Target, a sigma 54 modulation/S30EA-like ribosomal protein: MPTIEVEVRGEMPPDSAEYARTMVLAVARHARESVLSARVRLTQGRDPKAERSVVARATMDVNGRPARARVAAETTHEAIDLLRNRLDYRLARLEHWRLWPGSMSADPYEQRPGQPKP

Starting design, a 91-residue minibinder: SEEERRFRRESRRLVRDINRVIEEYKGTDELEDMIEDIKDAVDRFVDRIGNQRAYIDVPLPGYNKILRIKVENGIIYQGLAKGNKPLTIRQ

Modelled complex:
Amino acid sequence: MPTIEVEVRGEMPPDSAEYARTMVLAVARHARESVLSARVRLTQGRDPKAERSVVARATMDVNGRPARARVAAETTHEAIDLLRNRLDYRLARLEHWRLWPGSMSADPYEQRPGQPKP
Amino acid sequence: SEEERRFRRESRRLVRDINRVIEEYKGTDELEDMIEDIKDAVDRFVDRIGNQRAYIDVPLPGYNKILRIKVENGIIYQGLAKGNKPLTIRQ
Repeated sequence: MPTIEVEVRGEMPPDSAEYARTMVLAVARHARESVLSARVRLTQGRDPKAERSVVARATMDVNGRPARARVAAETTHEAIDLLRNRLDYRLARLEHWRLWPGSMSADPYEQRPGQPKP
Repeated sequence: SEEERRFRRESRRLVRDINRVIEEYKGTDELEDMIEDIKDAVDRFVDRIGNQRAYIDVPLPGYNKILRIKVENGIIYQGLAKGNKPLTIRQ
């Protein structure tokens, strides 16, 4: 189904990447449009005092439209579960958000200063 | 009217939610994630005001940009504009 990339930064349970991959497959199964690719990054923070030190990020290509989410939690599995719920929410809402017709402004995901032609 | 009171109440809630998101991302370089969290707050606002129309200008501090949002007939339109304007919510 989708191309799935999972990056783990820091010390985490050994099943973290598999749990994240399973989460992506679950999100893709419920999507109304094809999820073509997903990239997930799991980061364990270095600050021992941070109560939400695990950050999970995902970016998905949903039939040519980007969907993304970022969550923070105390544990990796909690972060991945929250990420799933947020992605499900944002995929369900994707069809209700459109670019403003006739706007001079681009979608924030499309604009990058200094992008070279090649 | 009850609809006007609901719009004003939900607008105040949206202002608080957006300001919280902006503060969370202060000093970061994560514009896209900040915008997604702002859009979550807008989604909740739209759900709560029913079919009411709304125009929302959201400043993106540090980026010299404004996220402009129009809510009409259950569809949410977005665009970016250059500049710096205060957070506003109008019927």

The site combines an arginine-rich surface (target R57, R68, R70, R86, R90 and R93) with a strand and loop carrying target W97, W100 and P108. Acidic residues on the binder's helix 2 face the arginines, while its strand 3 pairs with the target backbone from H96 to W100. All structures and outcomes here come from computation rather than experiment.

Every edit is to the binder. Each candidate is built from and compared with the current lead, initially the starting design.

## Candidate 1

What is the net effect on binding of K39R/R44E/Y63W?

Prediction: A net gain.

On helix 2, R39 rests against target W97 as the lysine did. R44 only grazed target Y89, whereas E44 lies against it and forms a hydrogen bond. Loop position 63 makes no lasting contact either way, and binder D43 loses its salt bridge to target R93. Extra acidity may suit this basic surface, but no edit can be credited alone. All three carry forward in the new lead.

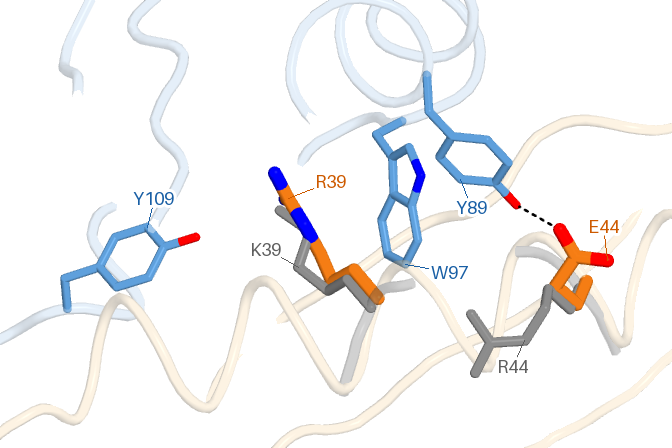
K39R/R44E near target Y89, W97 and Y109, with old side chains in gray, new ones in orange and target residues in blue. Each close-up shows one of several predicted models, with close polar atoms joined by dashes; the text follows the consensus of the predictions, so the two can differ.

## Candidate 2

Is the S11A variant predicted to be the better binder?

Prediction: No, it is comparable.

Neither serine nor alanine at this helix 1 position engages the target, which probably explains the indifference, although binder L80 loses touch with target P108. The current lead stays.

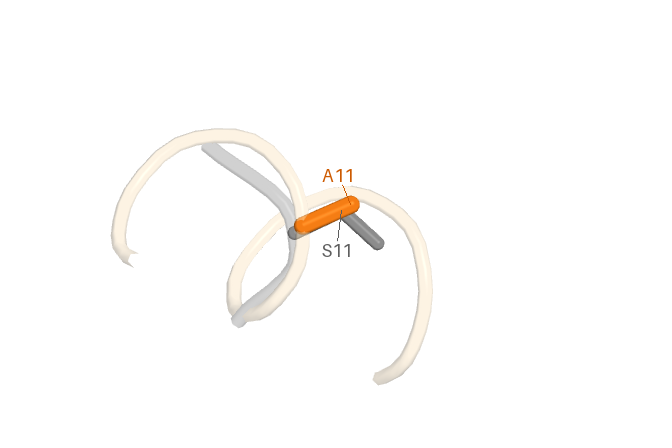
S11A, with no target residue close enough to draw.

## Candidate 3

Is it correct to say that D37A/G74L/I76W outperforms the current lead?

Prediction: No, it underperforms by a wide margin.

In the lead, D37 on helix 2 bridges to target R86 and R90, and loop residue G74 skims target H96. I76 on strand 3 pairs with the target backbone and touches target W97. The variant cannot be placed reliably, so its contacts are unknown. Lost charge or crowding at the strand could be responsible. The edits are dropped.

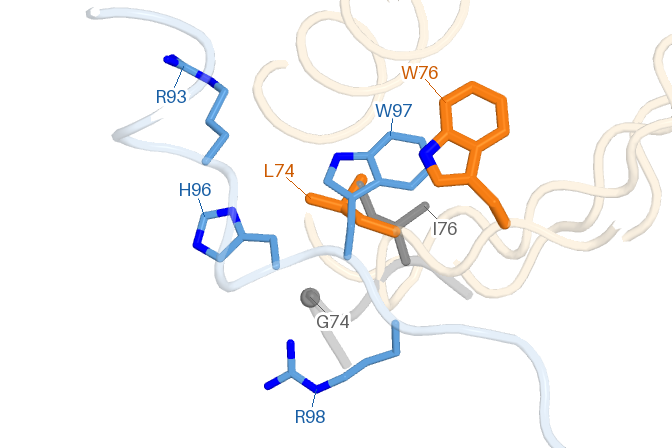
G74L/I76W laid onto the earlier design's pose, near target R93, H96, W97 and R98.

## Candidate 4

How does E32L/L80Y affect recognition of the target?

Prediction: Recognition improves.

On helix 2, L32 keeps the glutamate's contacts with target R68 and Y109. On strand 3, L80 touched only target P108, but Y80 extends along target S105 to P108 and forms a backbone hydrogen bond with S105. A broad ring plausibly covers this loop better, though this comparison cannot separate the edits. Both join the lead.

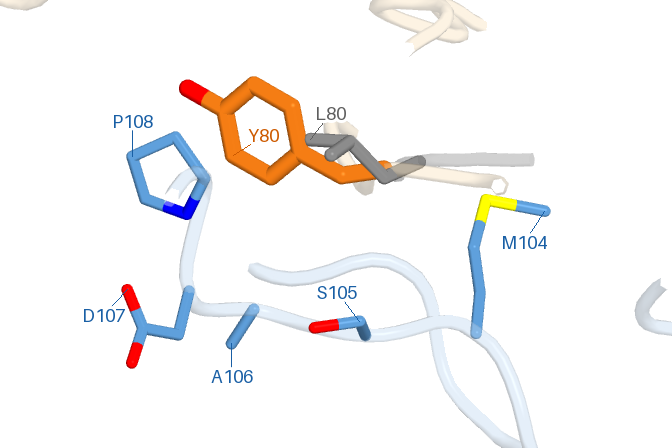
L80Y beside the target loop from M104 to P108.

## Candidate 5

What is the net effect on binding of R39L/Y80M?

Prediction: A large net loss.

L39 keeps contact with target W97 and adds target R93, but M80 only brushes the loop that tyrosine covered. The binder shifts, and its E44 loses the hydrogen bond to target Y89, while new salt bridges form elsewhere. Poorer loop coverage may contribute, as may the change at 39. The lead is unchanged.

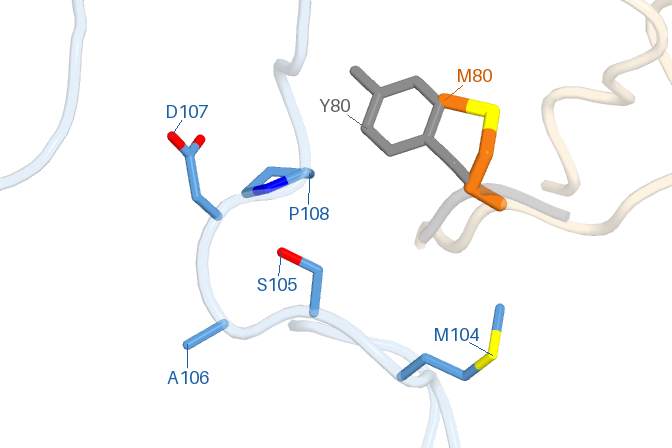
Y80M beside the target loop from M104 to P108.

## Candidate 6

Is the K65L variant expected to be the better binder?

Prediction: Yes, it is better.

On strand 2, K65 hydrogen-bonded to the backbone of target E110. Leucine gives that up to nestle against target P108 and Q111. Binder L32 now reaches P108 too, and binder Y80 gains contact with Q111 and a hydrogen bond to the backbone of target A106. A nonpolar side chain seems to help close a cluster around the proline. K65L joins the lead.

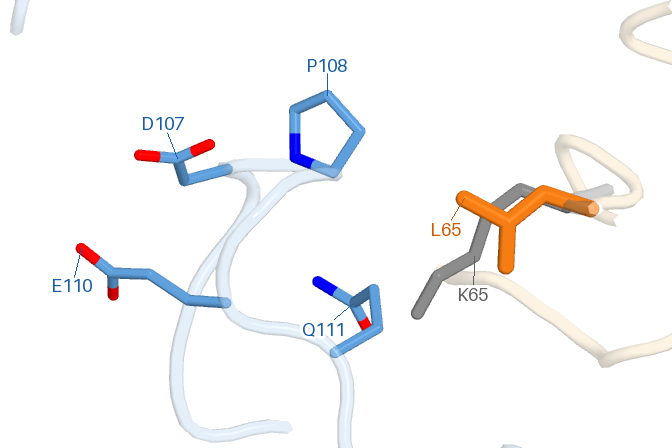
K65L near target D107, P108, E110 and Q111.

## Candidate 7

Does I69W/I76L outperform the current lead?

Prediction: No, it falls far short.

I69 on strand 2 sat against target W97, whereas W69 merely skims target W100. L76 preserves the backbone pairing and its W97 contact. The binder moves, and its V42 loses contact with W97 and its D43 a hydrogen bond to it. The bulky tryptophan may disrupt this pocket, though I76L could share the blame. Neither is kept.

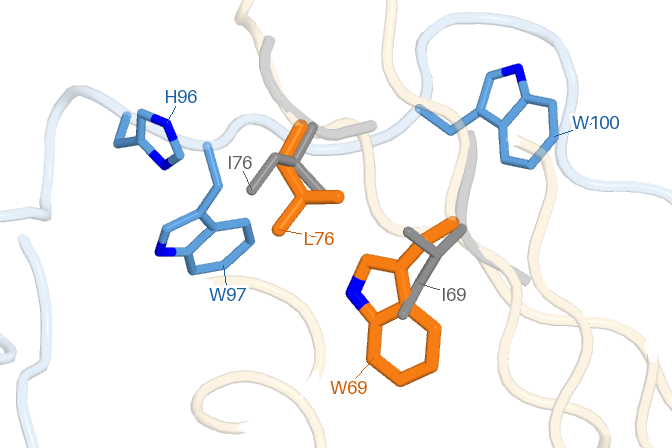
I69W/I76L near target H96, W97 and W100, with the old binder laid onto the new pose.

## Candidate 8

What does G79N/Y80G do to recognition?

Prediction: Recognition suffers.

On strand 3, N79 makes firmer contact with target W100 than glycine did. G80, having no side chain, loses the tyrosine's hold on target A106, P108 and Q111. The binder shifts, and its L31 and L32 leave P108, suggesting that the loop cluster loosens. The lead stands.

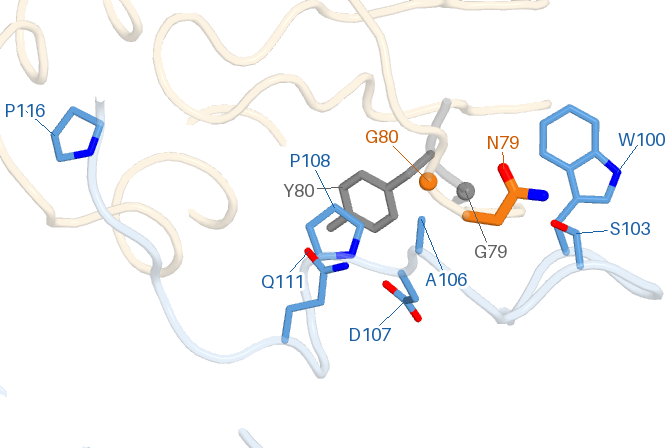
G79N/Y80G near target W100, A106, P108 and Q111.

## Candidate 9

What is the net effect on binding of E44R/Q78Y?

Prediction: A net loss.

Restoring arginine at 44 removes the hydrogen bond to target Y89. On strand 3, Y78 keeps the glutamine's backbone pairing and W97 contact and spreads onto target R98 and L99. However, binder Y80 loses its hydrogen bond to target A106 and its contact with Q111. The added ring may unsettle Y80, or the positive charge at 44 may be unwelcome. Both edits are dropped.

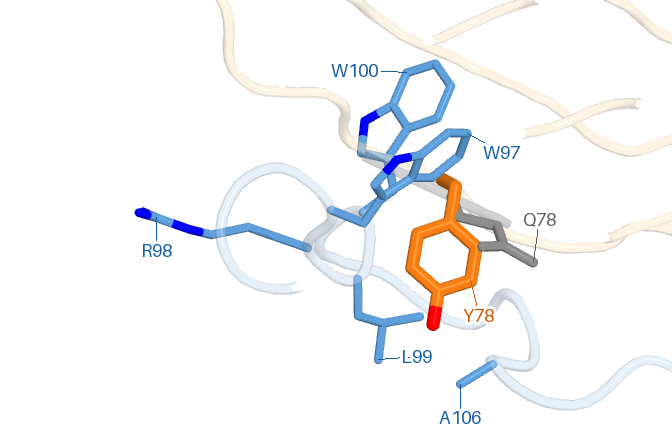
Q78Y near target W97, R98, L99, W100 and A106.

## Candidate 10

Is the D40G variant predicted to be the better binder?

Prediction: No, it is far worse.

D40 on helix 2 lies against target Y89 and R90 and forms a salt bridge with R90. Glycine hardly reaches either, and binder E44 loses its hydrogen bond to Y89. The missing carboxylate is a likely cause, and glycine also tends to destabilize helices. The lead keeps D40.

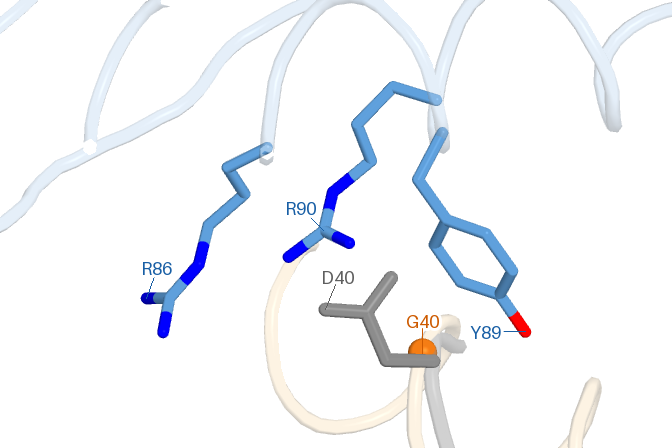
D40G near target R86, Y89 and R90.

## Candidate 11

Is it correct to say that E36K/R39I/E44D outperforms the current lead?

Prediction: No, it underperforms greatly.

In the lead, these helix 2 residues touch target R68, W97 and Y89, respectively. The variant yields no trustworthy binding geometry, so there are no new contacts to compare. Lysine at 36 could be repelled by the target's arginines, but the branched residue at 39 and the shorter acid at 44 may also matter. None carries forward.

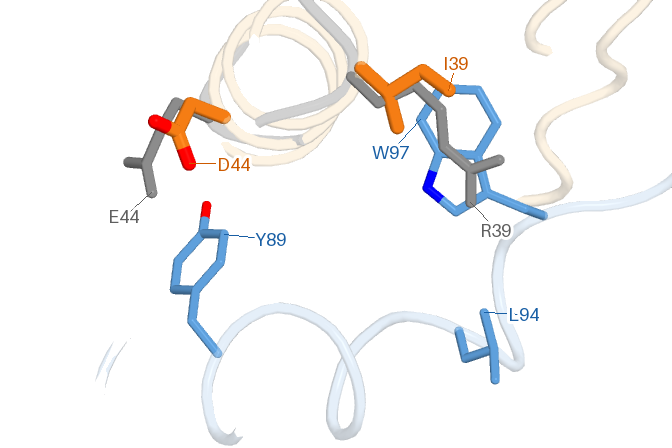
R39I/E44D laid onto the earlier design's pose, near target Y89, L94 and W97.

## Candidate 12

How does R39E/Y80T affect recognition?

Prediction: Recognition suffers badly.

E39 still touches target W97 and removes a positive charge from beside target R65, which might look helpful. T80 hydrogen-bonds to the backbone of target S105 but abandons A106, P108 and Q111. The binder repositions, and its D37 trades target R90 for target R70. The new polar contacts apparently cannot replace what arginine and tyrosine supplied. The lead stays.

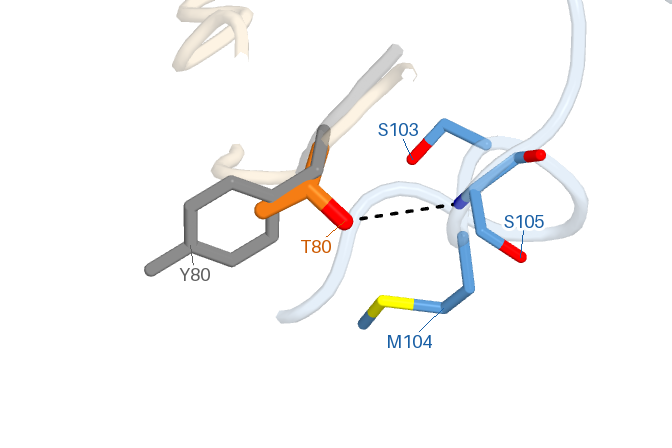
Y80T near target S103, M104 and S105, with the old binder laid onto the new pose.

## Candidate 13

What is the net effect on binding of D40L?

Prediction: A large net loss.

Leucine touches target R86 and Y89 but cannot form the aspartate's salt bridge to target R90. Binder D37 loses its own bridge to R90, although binder E36 gains one. Since helix-friendly leucine and tiny glycine both fare poorly, this position probably needs the negative charge. D40 remains.

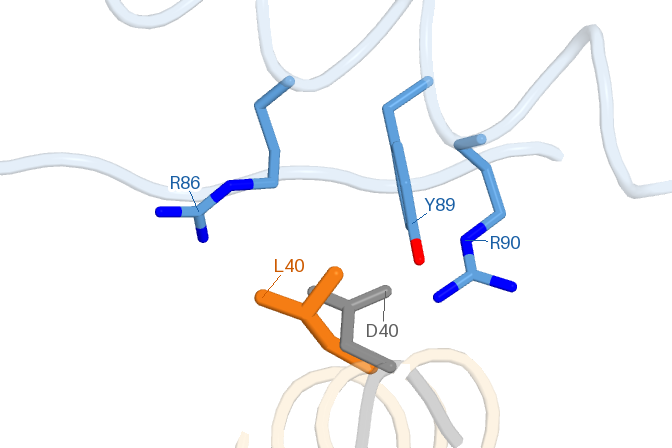
D40L near target R86, Y89 and R90.

## Candidate 14

Is the E30D/E44A variant expected to be the better binder?

Prediction: No, it is comparable.

In the loop before helix 2, the shorter D30 still bridges to target R57. A44 gives up the hydrogen bond to target Y89 and scarcely reaches the ring. That bond therefore looks dispensable, unless E30D offsets its loss. The lead is retained.

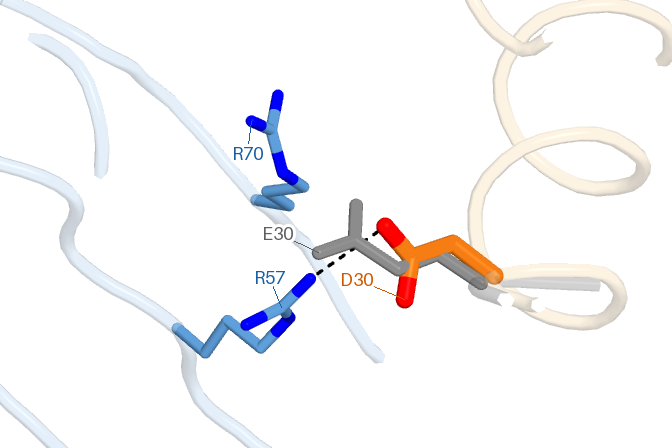
E30D near target R57 and R70.

## Candidate 15

Does R39L/Y80T outperform the current lead?

Prediction: No, it trails far behind.

The edits replace the arginine against target W97 and the tyrosine covering target A106, P108 and Q111. No dependable docking arrangement emerges, so contacts cannot explain the result. It echoes the earlier candidates that changed both positions, and it is set aside.

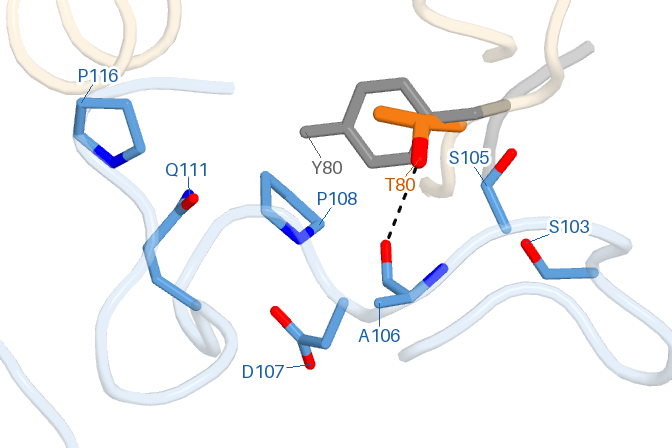
Y80T near target S105, A106, P108 and Q111.

## Candidate 16

What does R39L/Q78F/Y80L do to recognition?

Prediction: Recognition suffers severely.

L39 still meets target W97. F78 keeps the backbone pairing but exchanges W97 for target R98, L99 and P108, while L80 retains target A106 and P108 without Q111. The binder shifts, pulling its L31 and I35 off P108. Added hydrophobicity seems to be no substitute for fit, though the edits cannot be separated here. The lead stands.

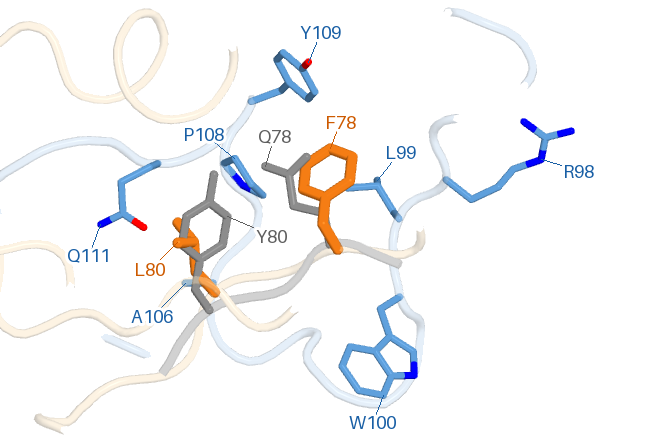
Q78F/Y80L near target R98, L99, A106, P108 and Q111.

## Candidate 17

What is the net effect on binding of R39L alone?

Prediction: A large net loss.

Leucine keeps target W97, adds target R93 and removes the like-charge pairing with target R65. Elsewhere, binder V42 loses contact with W97, D40 with target R90 and D33 with target R70. These changes do not fully explain so large a drop. A long, positive side chain may suit the tryptophan ring and help seat helix 2.

R39L could thus account for much of the loss in candidates 5, 15 and 16, which weakens them as evidence about position 80. R39 stays.

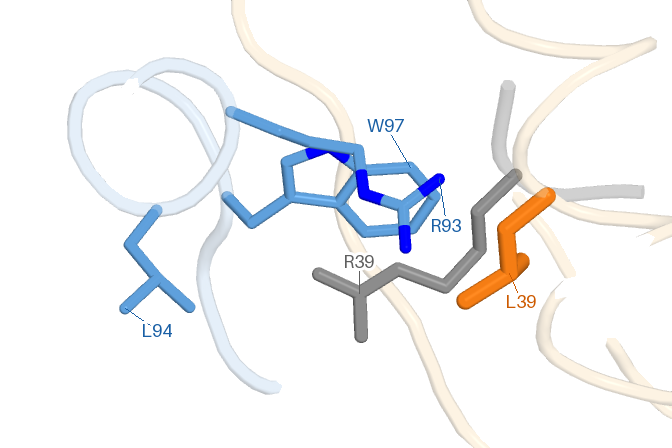
R39L near target R93, L94 and W97.

## Candidate 18

Is the Y80L variant predicted to be the better binder?

Prediction: No, it is worse.

Leucine settles against target M104 and A106, forming a backbone hydrogen bond with M104, but gives up P108 and Q111. The binder shifts, and its L31 and L32 lose target Y109. This single edit isolates the tyrosine's contribution and suggests that its ring helps organize the loop cluster. Y80 is kept.

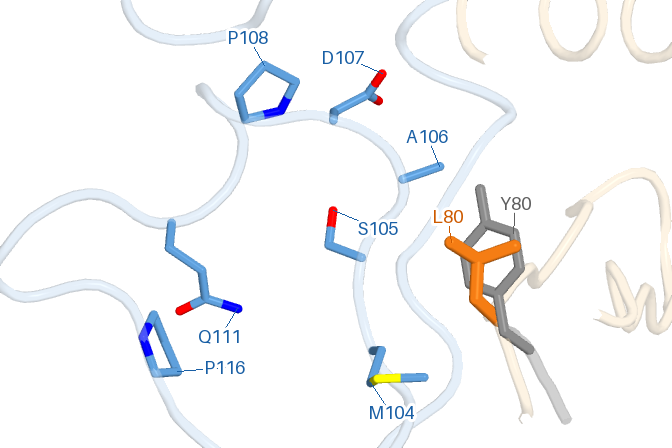
Y80L near target M104, A106, P108 and Q111.

## Candidate 19

Is it correct to say that Y55R outperforms the current lead?

Prediction: No, performance is on par.

Neither tyrosine nor arginine at this strand 1 position holds a persistent contact with the target, so the added charge probably has little to act on. The lead is unchanged.

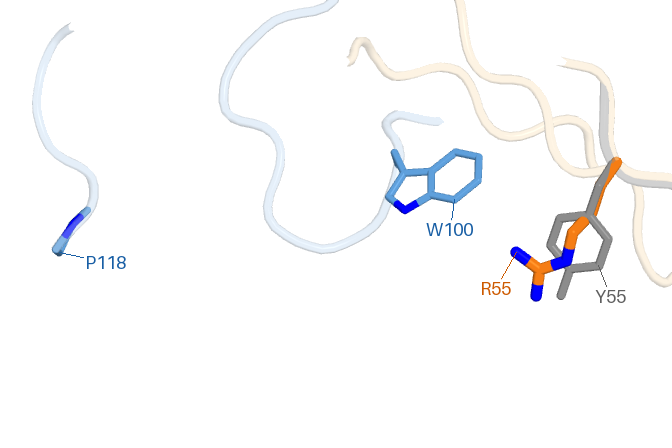
Y55R near target W100 and P118.

## The resulting design

The best design overall is candidate 6, carrying E32L/K39R/R44E/Y63W/K65L/L80Y. It is predicted to bind far better than the starting design, with a confidently modelled interface.

Its sequence: SEEERRFRRESRRLVRDINRVIEEYKGTDELLDMIEDIRDAVDEFVDRIGNQRAYIDVPLPGWNLILRIKVENGIIYQGYAKGNKPLTIRQ

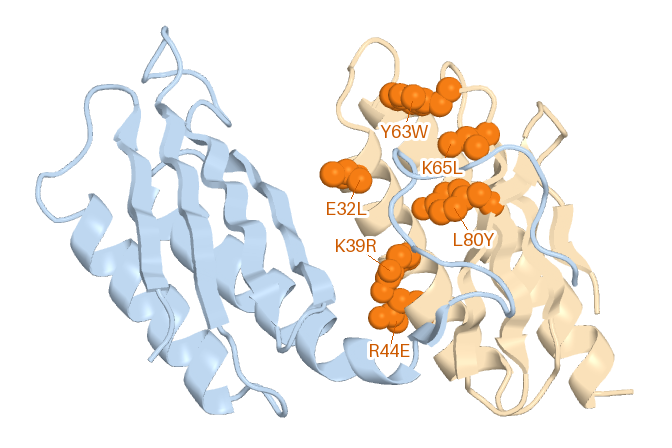
The whole final complex, with the target in pale blue, the binder in pale orange and side chains that differ from the start as orange spheres.

## What this target wants

The predictions favor an acidic face along helix 2, with binder E30, D33, D37, D40 and D47 meeting target R57, R68, R90 and R93. Aspartate at 40 has the clearest support. Position 39 is the exception, where arginine beside target W97 is strongly preferred to leucine despite the nearby target R65.

They also favor a snug nonpolar cluster around target P108, made from binder L31, L32, I35, L65 and Y80. Single edits support leucine over lysine at 65 and tyrosine over leucine at 80. In the modelled complex, binder I76 and Q78 pair with the target backbone and join V42, D43 and I69 around target W97.

The changes to avoid, on these predictions, are removing the acid at 40, replacing the arginine at 39 and shrinking the tyrosine at 80. Large aromatics at 69, 76 or 78 and lysine at 36 also look unfavorable, though they appear only alongside other edits. Positions 11 and 55 seem tolerant, 30 and 44 may allow some freedom, and W63 has no demonstrated role.